The target is a Roadblock/LAMTOR2 domain-containing protein from Bryopsida.

Target sequence: MGDVEKALRRILNQKDIIGLLLIDQDGNILRNTIPVEHAEKYTTEIPALIIMVRSAVREIECKEDLTMMRIRSRKHEMMIVVDEKFTLMVLQEYPGFWIEPPPLPPTPQRDSDDDYDNDDE

Starting antibody Fv, with heavy (H:) and light (L:) chains each numbered sequentially: VH: EVQLLESGGGLVQPGGSLRLSCAASGFTFINAQLSWVRQAPGKGLEWVSAITALLGTTYYADSVKGRFTISRDNSKNTLYLQMNSLRAEDTAVYYCAKISHESGYWGQGTLVTVSS VL: DIQMTQSPSSLSASVGDRVTITCRASQSINVLLNWYQQKPGKAPKLLIYAADTLQSGVPSRFSGSGSGTDFTLTISSLQPEDFATYYCQQLFNPKARTFGQGTKVEIK

Structure prediction before any mutation:
């Protein structure tokens, strides 16, 4: 455990890291630095998501397997590393800034005064 | 090695109360979600209740909601099921379980009989 | 709650037979389904998780398939130790992880 603990400390010392969650193959929480109110939601939702994403990866190409994924939400990014013995989730604070999607092309001639779609906010 | 040992079953009259216990070992108890599953004689498995690890949030099957209370004592590594207002249809073997998306550990069960 | 319906309720089979058991969910559960084996007087034992993944130590004659609402457990060549009752369980709803009613496999 000494090498694992050193690696976890190195991750937590990086800029913009909010916290991490480490779960074993039986669903036991091995390490948690996230406030319990949020950590419970992750431990409820992320293991199910991993299974569904793994299934999708294998359906797209049958000899592939899921090894990691990144989920970017409005203000946070999750990096989820999947191993046969554990799952590691690292939360990163995103700078509150996402690239605005390019504007949609102009709509062809319309018969009404409909508003165009807004960028998602 | 995960071990789950239920106790506290027995004979009780309708309307009575009973508390089941589940002694746990082989895992870090405070970090585990735990549940009760029951099986009436000759019948199938019925999910009864669960309690989450971190916040202790409780969930109940509609058939027991308001009558049963799941709880845990992390200092004793013990899960409880308080059963009140018992009915004949609550007669079953009650299993303590640690079920995740990729694993399932069960105790041996304890029999609760509700009969006059 | 998500209702899980197994079919058939019971079946009789001989050693060496191929056995197929189905489980249907009342709404999509993706692949979040477990299969359990239970022998009389014993606790259930996990066979398959995530619809198709064998638990460690489970013989390869067991297989699972399906996604969404329809799932199948198959025993390719029934052995004497496989006479038991089999249950599916959905894990899609964390607030109520319901079971199917069971399928009893009996020796002919």

All structures here are predicted, and every binding outcome is computed from them rather than measured.

## Step 1: H:Asn31

What does H:Asn31Asp do in CDR-H1?

Predicted affinity decreases sharply. H:Asn31 rests against the target's Ile29 and hydrogen-bonds to its backbone, whereas the variant cannot be placed reliably on the target. Aspartate has a similar shape but no side-chain hydrogen to donate, which may be the problem. The starting design remains the reference, the best design so far.

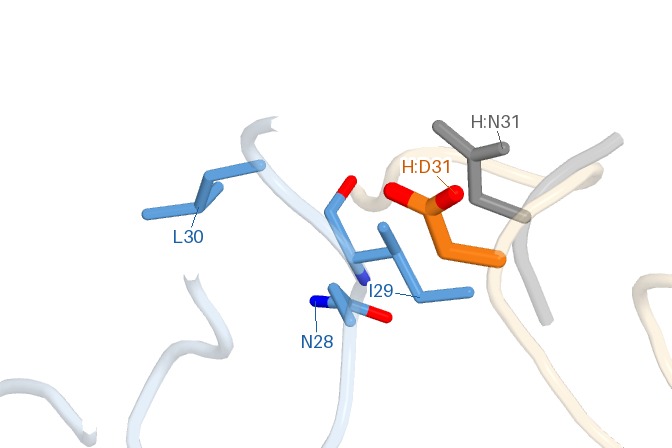
H:Asn31Asp overlaid on the earlier pose near target Asn28, Ile29 and Leu30, with the old side chain gray, the new one orange and the target blue. In every panel, a dashed line is a polar contact in that particular model; some don't hold up in repeat predictions, and the text doesn't count them.

## Step 2: L:Lys95

How does L:Lys95Arg in CDR-L3 compare?

Predicted affinity is essentially unchanged. Both side chains are positive and neither makes lasting contact with the target, so the reference keeps lysine.

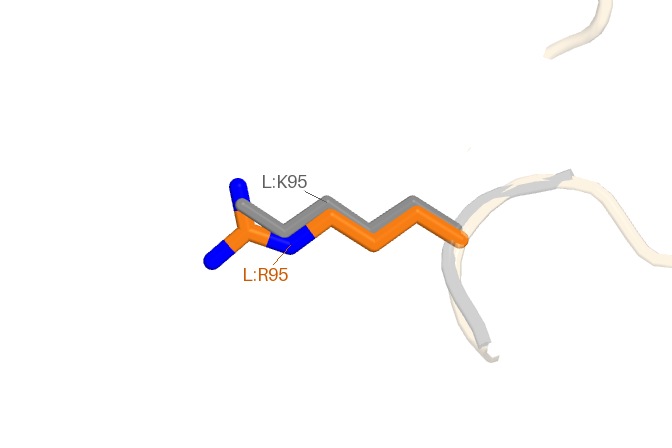
L:Lys95Arg, with no target residue near enough to draw.

## Step 3: H:Gly56

What follows from H:Gly56Thr in CDR-H2?

The modelled interaction stays about as strong. Glycine and threonine both just graze the target's Glu40, so the added side chain finds little to do. It is not adopted.

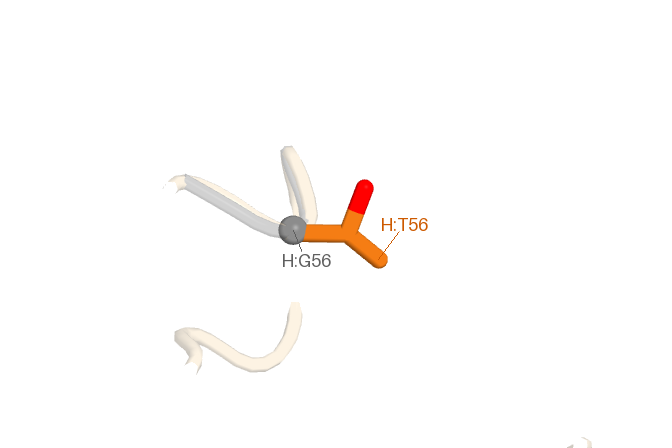
H:Gly56Thr, with no target residue in drawing range.

## Step 4: H:Leu55

How does the complex respond to H:Leu55Phe?

The mutation is predicted to destabilize it severely. In CDR-H2, H:Leu55 lies against the target's helical Val36, Glu37 and Glu40, and its backbone hydrogen-bonds to Glu40. Phenylalanine leaves the binding mode uncertain, perhaps because its rigid ring fits this surface poorly. Leucine stays.

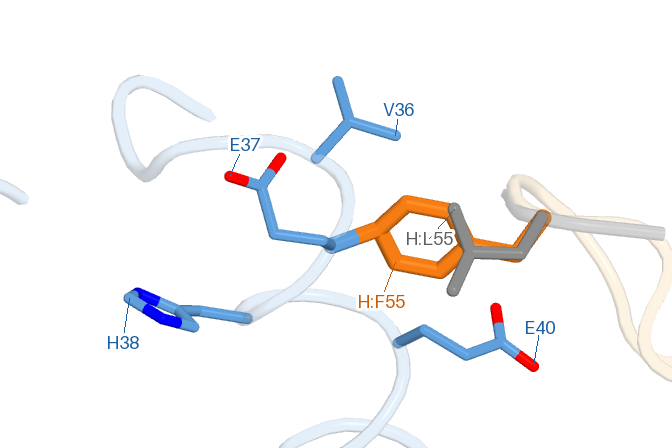
H:Leu55Phe beside target Val36, Glu37, His38 and Glu40.

## Step 5: H:Leu55

And H:Leu55Ser, with a small polar side chain?

This variant is predicted to bind more weakly. Serine hydrogen-bonds to the target's Glu40 but gives up all of leucine's packing. With step 4, this suggests that the site suits a medium-sized aliphatic side chain, which the reference retains.

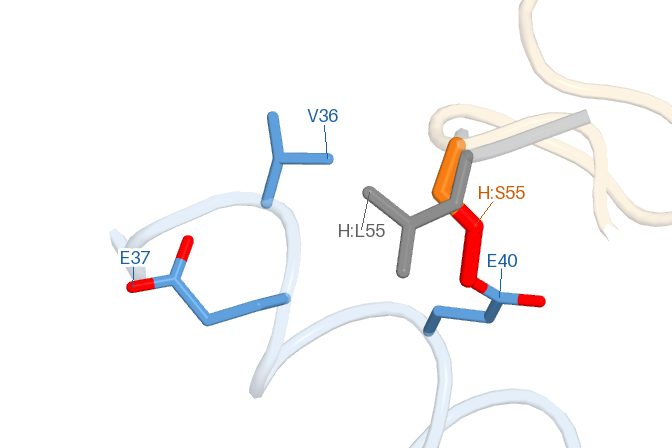
H:Leu55Ser near target Val36, Glu37 and Glu40.

## Step 6: L:Leu32

What happens with L:Leu32Phe in CDR-L1?

It comes out far behind in the prediction and is dropped. L:Leu32 covers a hydrophobic helical patch formed by the target's Ala48, Ile51 and Met52. No dependable pose emerges with phenylalanine, so shape probably matters here as well as hydrophobicity.

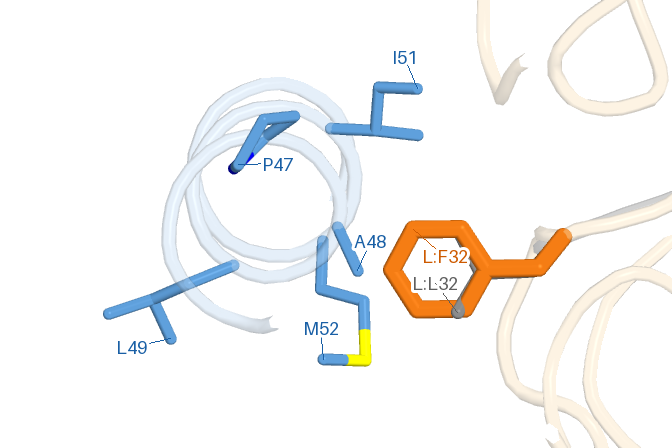
L:Leu32Phe superimposed on the earlier pose, with target Pro47, Ala48, Leu49, Ile51 and Met52.

## Step 7: H:Ser100

What is the effect of H:Ser100Tyr in CDR-H3?

Predicted affinity increases. Serine offers a hydrogen bond to the backbone of the target's Asp26. Tyrosine instead lies across the loop residues Gln25, Asp26 and Gly27 and reaches the helical Pro47, and this broader coverage likely outweighs the lost bond. The backbone of H:Leu54 also gains a hydrogen bond to target Glu40. This variant becomes the reference.

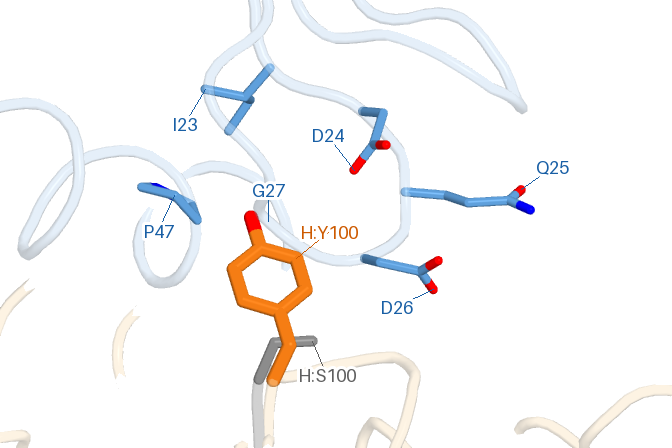
H:Ser100Tyr among target Ile23, Asp24, Gln25, Asp26, Gly27 and Pro47.

## Step 8: CDR-H1 and CDR-H3

What comes of H:Gln33Arg/H:Glu102Gln/H:Gly104Ala?

Together they are predicted to stabilize the complex. H:Glu102 forms a salt bridge with the target's Arg54, which H:Gln102 exchanges for a hydrogen bond to the backbone of Gln25. A neutral amide may sit more comfortably near the target's acidic Asp24 and Asp26. H:33 and H:104 have no persistent target contact before or after, but could act indirectly, so no single mutation can take the credit. All three enter the reference.

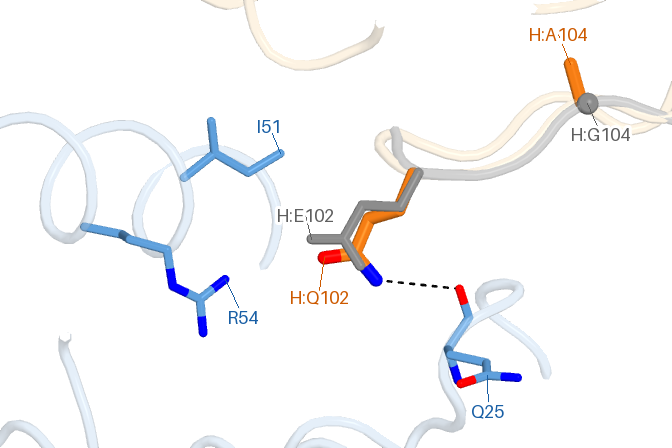
H:Glu102Gln and H:Gly104Ala with target Gln25, Ile51 and Arg54.

## Step 9: CDR-H2, CDR-H3 and CDR-L1

How does H:Thr52Ser/H:His101Leu/L:Leu32Asn fare?

The modelled interaction gets much weaker, and the set is discarded. In the reference, H:Thr52 touches and hydrogen-bonds to the target's Glu40, H:His101 sits on Pro47, Ala48 and Ile51, and L:Leu32 covers Ala48, Ile51 and Met52. The variant has no trustworthy pose. Polar asparagine on a hydrophobic patch is a plausible cause, but the three effects cannot be separated.

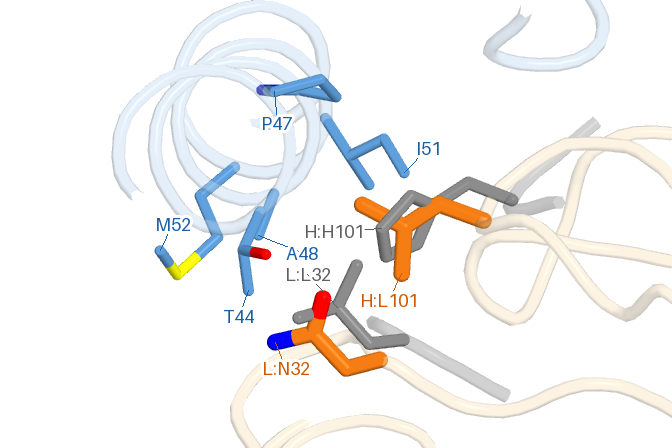
H:His101Leu and L:Leu32Asn with target Thr44, Pro47, Ala48, Ile51 and Met52.

## Step 10: CDR-H3 and CDR-L1

Where does H:Lys98Arg/H:Tyr100Leu/L:Asn30Tyr leave the design?

It is predicted to bind far more weakly. H:Arg98 keeps lysine's hydrogen bond to the target's Asn28 but loses the one to the Asp26 backbone. H:Leu100 touches only Asp26, giving up Gln25, Gly27 and Pro47, while H:Tyr105 stops packing against Asp26. L:Tyr30 meets target Met52 as asparagine does. The thinner coverage of the Asp26 loop probably contributes, and the reference stands.

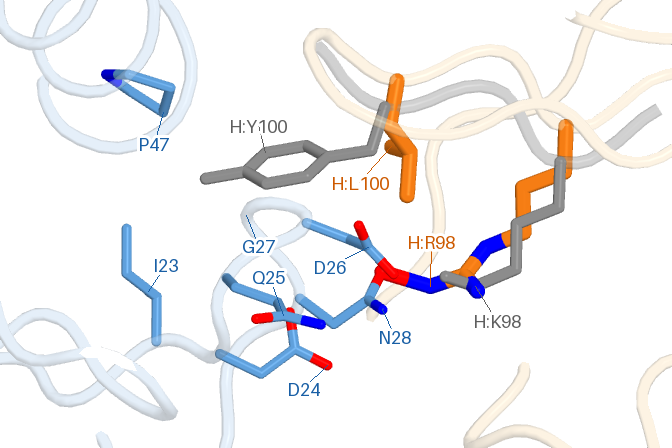
H:Tyr100Leu and H:Lys98Arg near target Ile23 through Asn28 and Pro47.

## Step 11: H:Asn31

What about H:Asn31Met?

Predicted affinity falls steeply, so asparagine stays. Methionine cannot reproduce its side-chain hydrogen bond to the backbone of target Ile29, and the antibody's placement becomes unreliable. Aspartate also lacks a donor, which suggests that the small, neutral amide matters here.

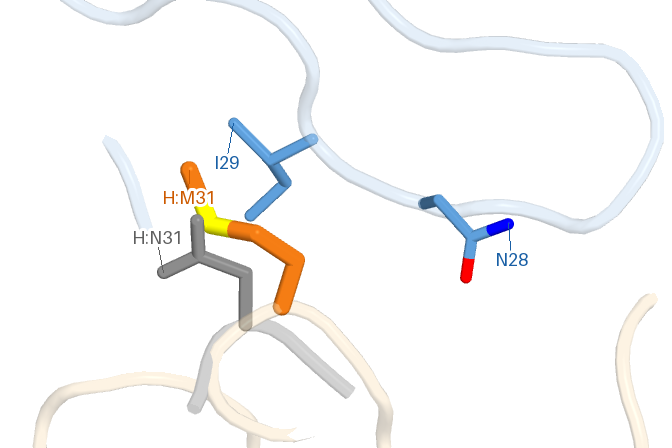
H:Asn31Met laid over the earlier pose beside target Asn28 and Ile29.

## Step 12: H:Phe29

What does H:Phe29Val in CDR-H1 change?

The design comes out ahead in the prediction and becomes the reference. Neither side chain holds a contact with the target, so the effect is presumably indirect, perhaps through a shift of the loop. H:Asn31 now bonds to target Ile29 through its own backbone instead of its side chain. H:Leu54 moves its packing from target Ala39 to Val36 and loses its backbone bond to Glu40, while L:Ala50 gains contact with Ile51.

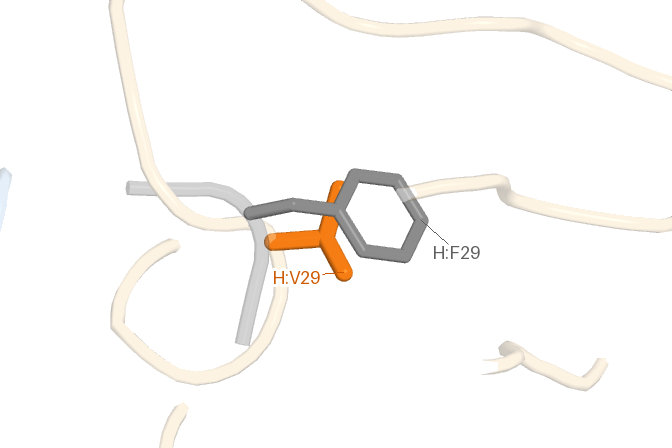
H:Phe29Val, with no target residue close enough to show.

## Step 13: L:Leu32

How does L:Leu32Lys affect the complex?

It is predicted to destabilize it greatly and is rejected. Leucine's fit against the target's Ala48, Ile51 and Met52 gives way to an uncertain pose. Burying a charge against these nonpolar residues is likely to be costly.

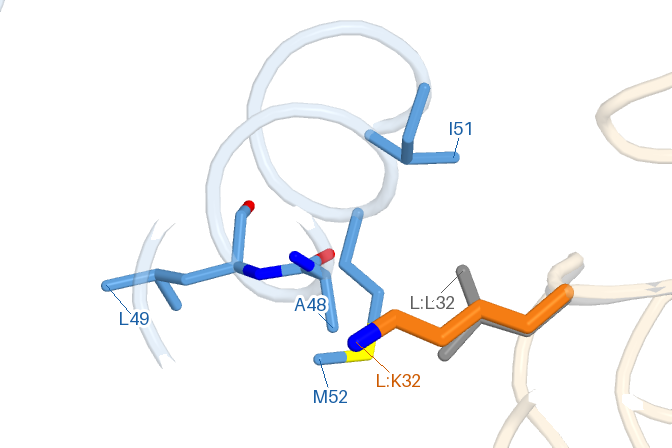
L:Leu32Lys placed on the earlier pose, with target Ala48, Leu49, Ile51 and Met52.

## Step 14: H:Phe27

What results from H:Phe27Leu in CDR-H1?

The variant finishes roughly level in the prediction. Either side chain only brushes the target's Asn28. H:Lys98 loses its hydrogen bond to Asn28 at no evident cost, hinting that this bond is secondary. The reference keeps phenylalanine.

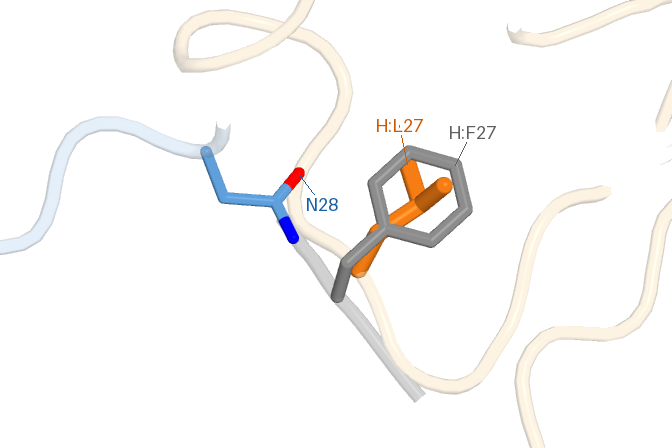
H:Phe27Leu next to target Asn28.

## Step 15: H:Lys98

What does H:Lys98Arg do on its own?

Predicted affinity decreases, and lysine is retained. Arginine preserves the hydrogen bonds to the target's Asn28 and Asp26 backbone, and adds packing on Asp26. H:Gln102 gains packing on target Gln25, and H:Leu54 shifts from Val36 to Ala39. These contacts do not explain the decline.

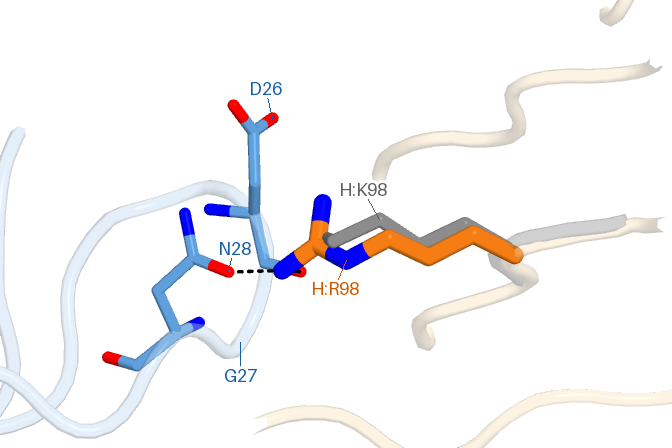
H:Lys98Arg with target Asp26, Gly27 and Asn28.

## Step 16: H:Thr57

How does H:Thr57Ile in CDR-H2 turn out?

The modelled interaction holds about steady. Isoleucine has no hydroxyl to continue threonine's hydrogen bond to the target's Glu40, and scarcely reaches that residue. New packing of H:Leu54 on target Ala39 and H:Leu55 on Val36 may compensate. The reference is unchanged.

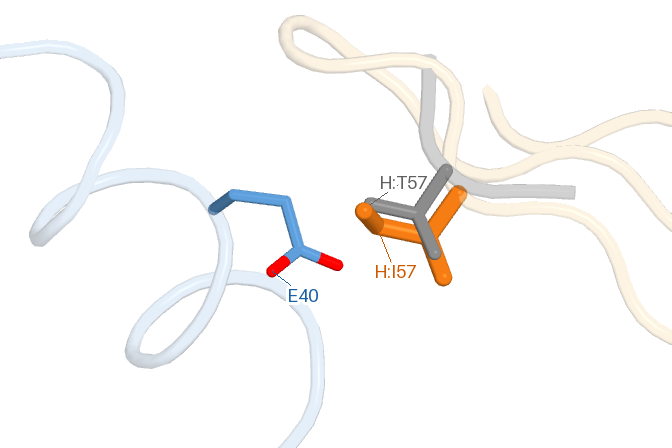
H:Thr57Ile beside target Glu40.

## Step 17: L:Leu32

What does L:Leu32Phe do in the current reference?

It is predicted to bind more weakly and is not kept. This time the ring settles on the same target residues as leucine: Ala48, Ile51 and Met52. However, L:Val31 loses contact with target Ser55, and L:Ala50 with Ile51. The bulkier ring may hold its neighbours away from the helix.

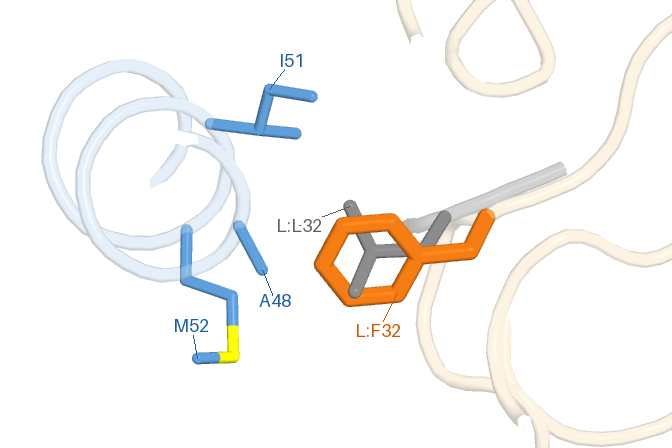
L:Leu32Phe against target Ala48, Ile51 and Met52.

## The best design

The reference from step 12 is the best overall, carrying H:Phe29Val/H:Gln33Arg/H:Ser100Tyr/H:Glu102Gln/H:Gly104Ala. It is predicted to bind far more tightly than the starting design, with a confidently modelled interface.

Final sequence: VH: EVQLLESGGGLVQPGGSLRLSCAASGFTVINARLSWVRQAPGKGLEWVSAITALLGTTYYADSVKGRFTISRDNSKNTLYLQMNSLRAEDTAVYYCAKIYHQSAYWGQGTLVTVSS VL: DIQMTQSPSSLSASVGDRVTITCRASQSINVLLNWYQQKPGKAPKLLIYAADTLQSGVPSRFSGSGSGTDFTLTISSLQPEDFATYYCQQLFNPKARTFGQGTKVEIK

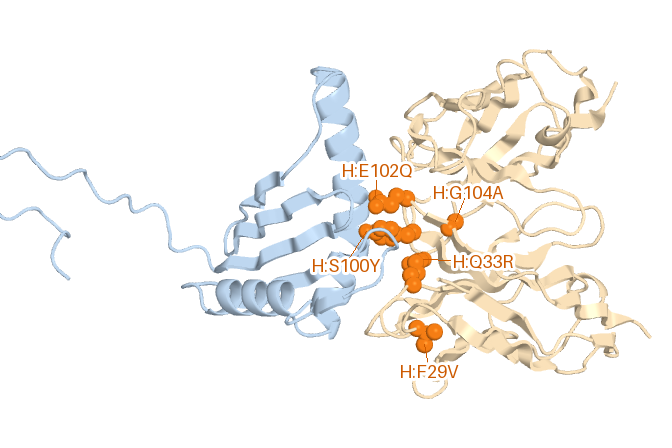
The whole final complex, with the target pale blue, the binder pale orange and side chains that differ from the start as orange spheres.

## What this target wants

Along the target's loop from Gln25 to Ile29, the predictions favor broad coverage combined with backbone hydrogen bonds. Tyrosine at H:100 spans the loop and reaches Pro47, lysine is preferred to arginine at H:98, and asparagine to aspartate or methionine at H:31. H:Ser103 and H:Tyr105 also bond to Asp26, though neither was varied.

On the target's helices, the predictions favor leucine at L:32, facing Ala48, Ile51 and Met52 beside H:His101, and at H:55, facing Glu40. The hydroxyls of H:Thr52 and H:Thr57 bond to Glu40, although the latter appears dispensable. Valine at H:29 is favored despite lying off the interface, and H:Arg33, H:Gln102 and H:Ala104 are supported only as a set.

The predictions argue against phenylalanine at L:32 or H:55, lysine at L:32 and serine at H:55. The substitutions tried at L:95, H:56 and H:27, which have little or no target contact, make no clear predicted difference.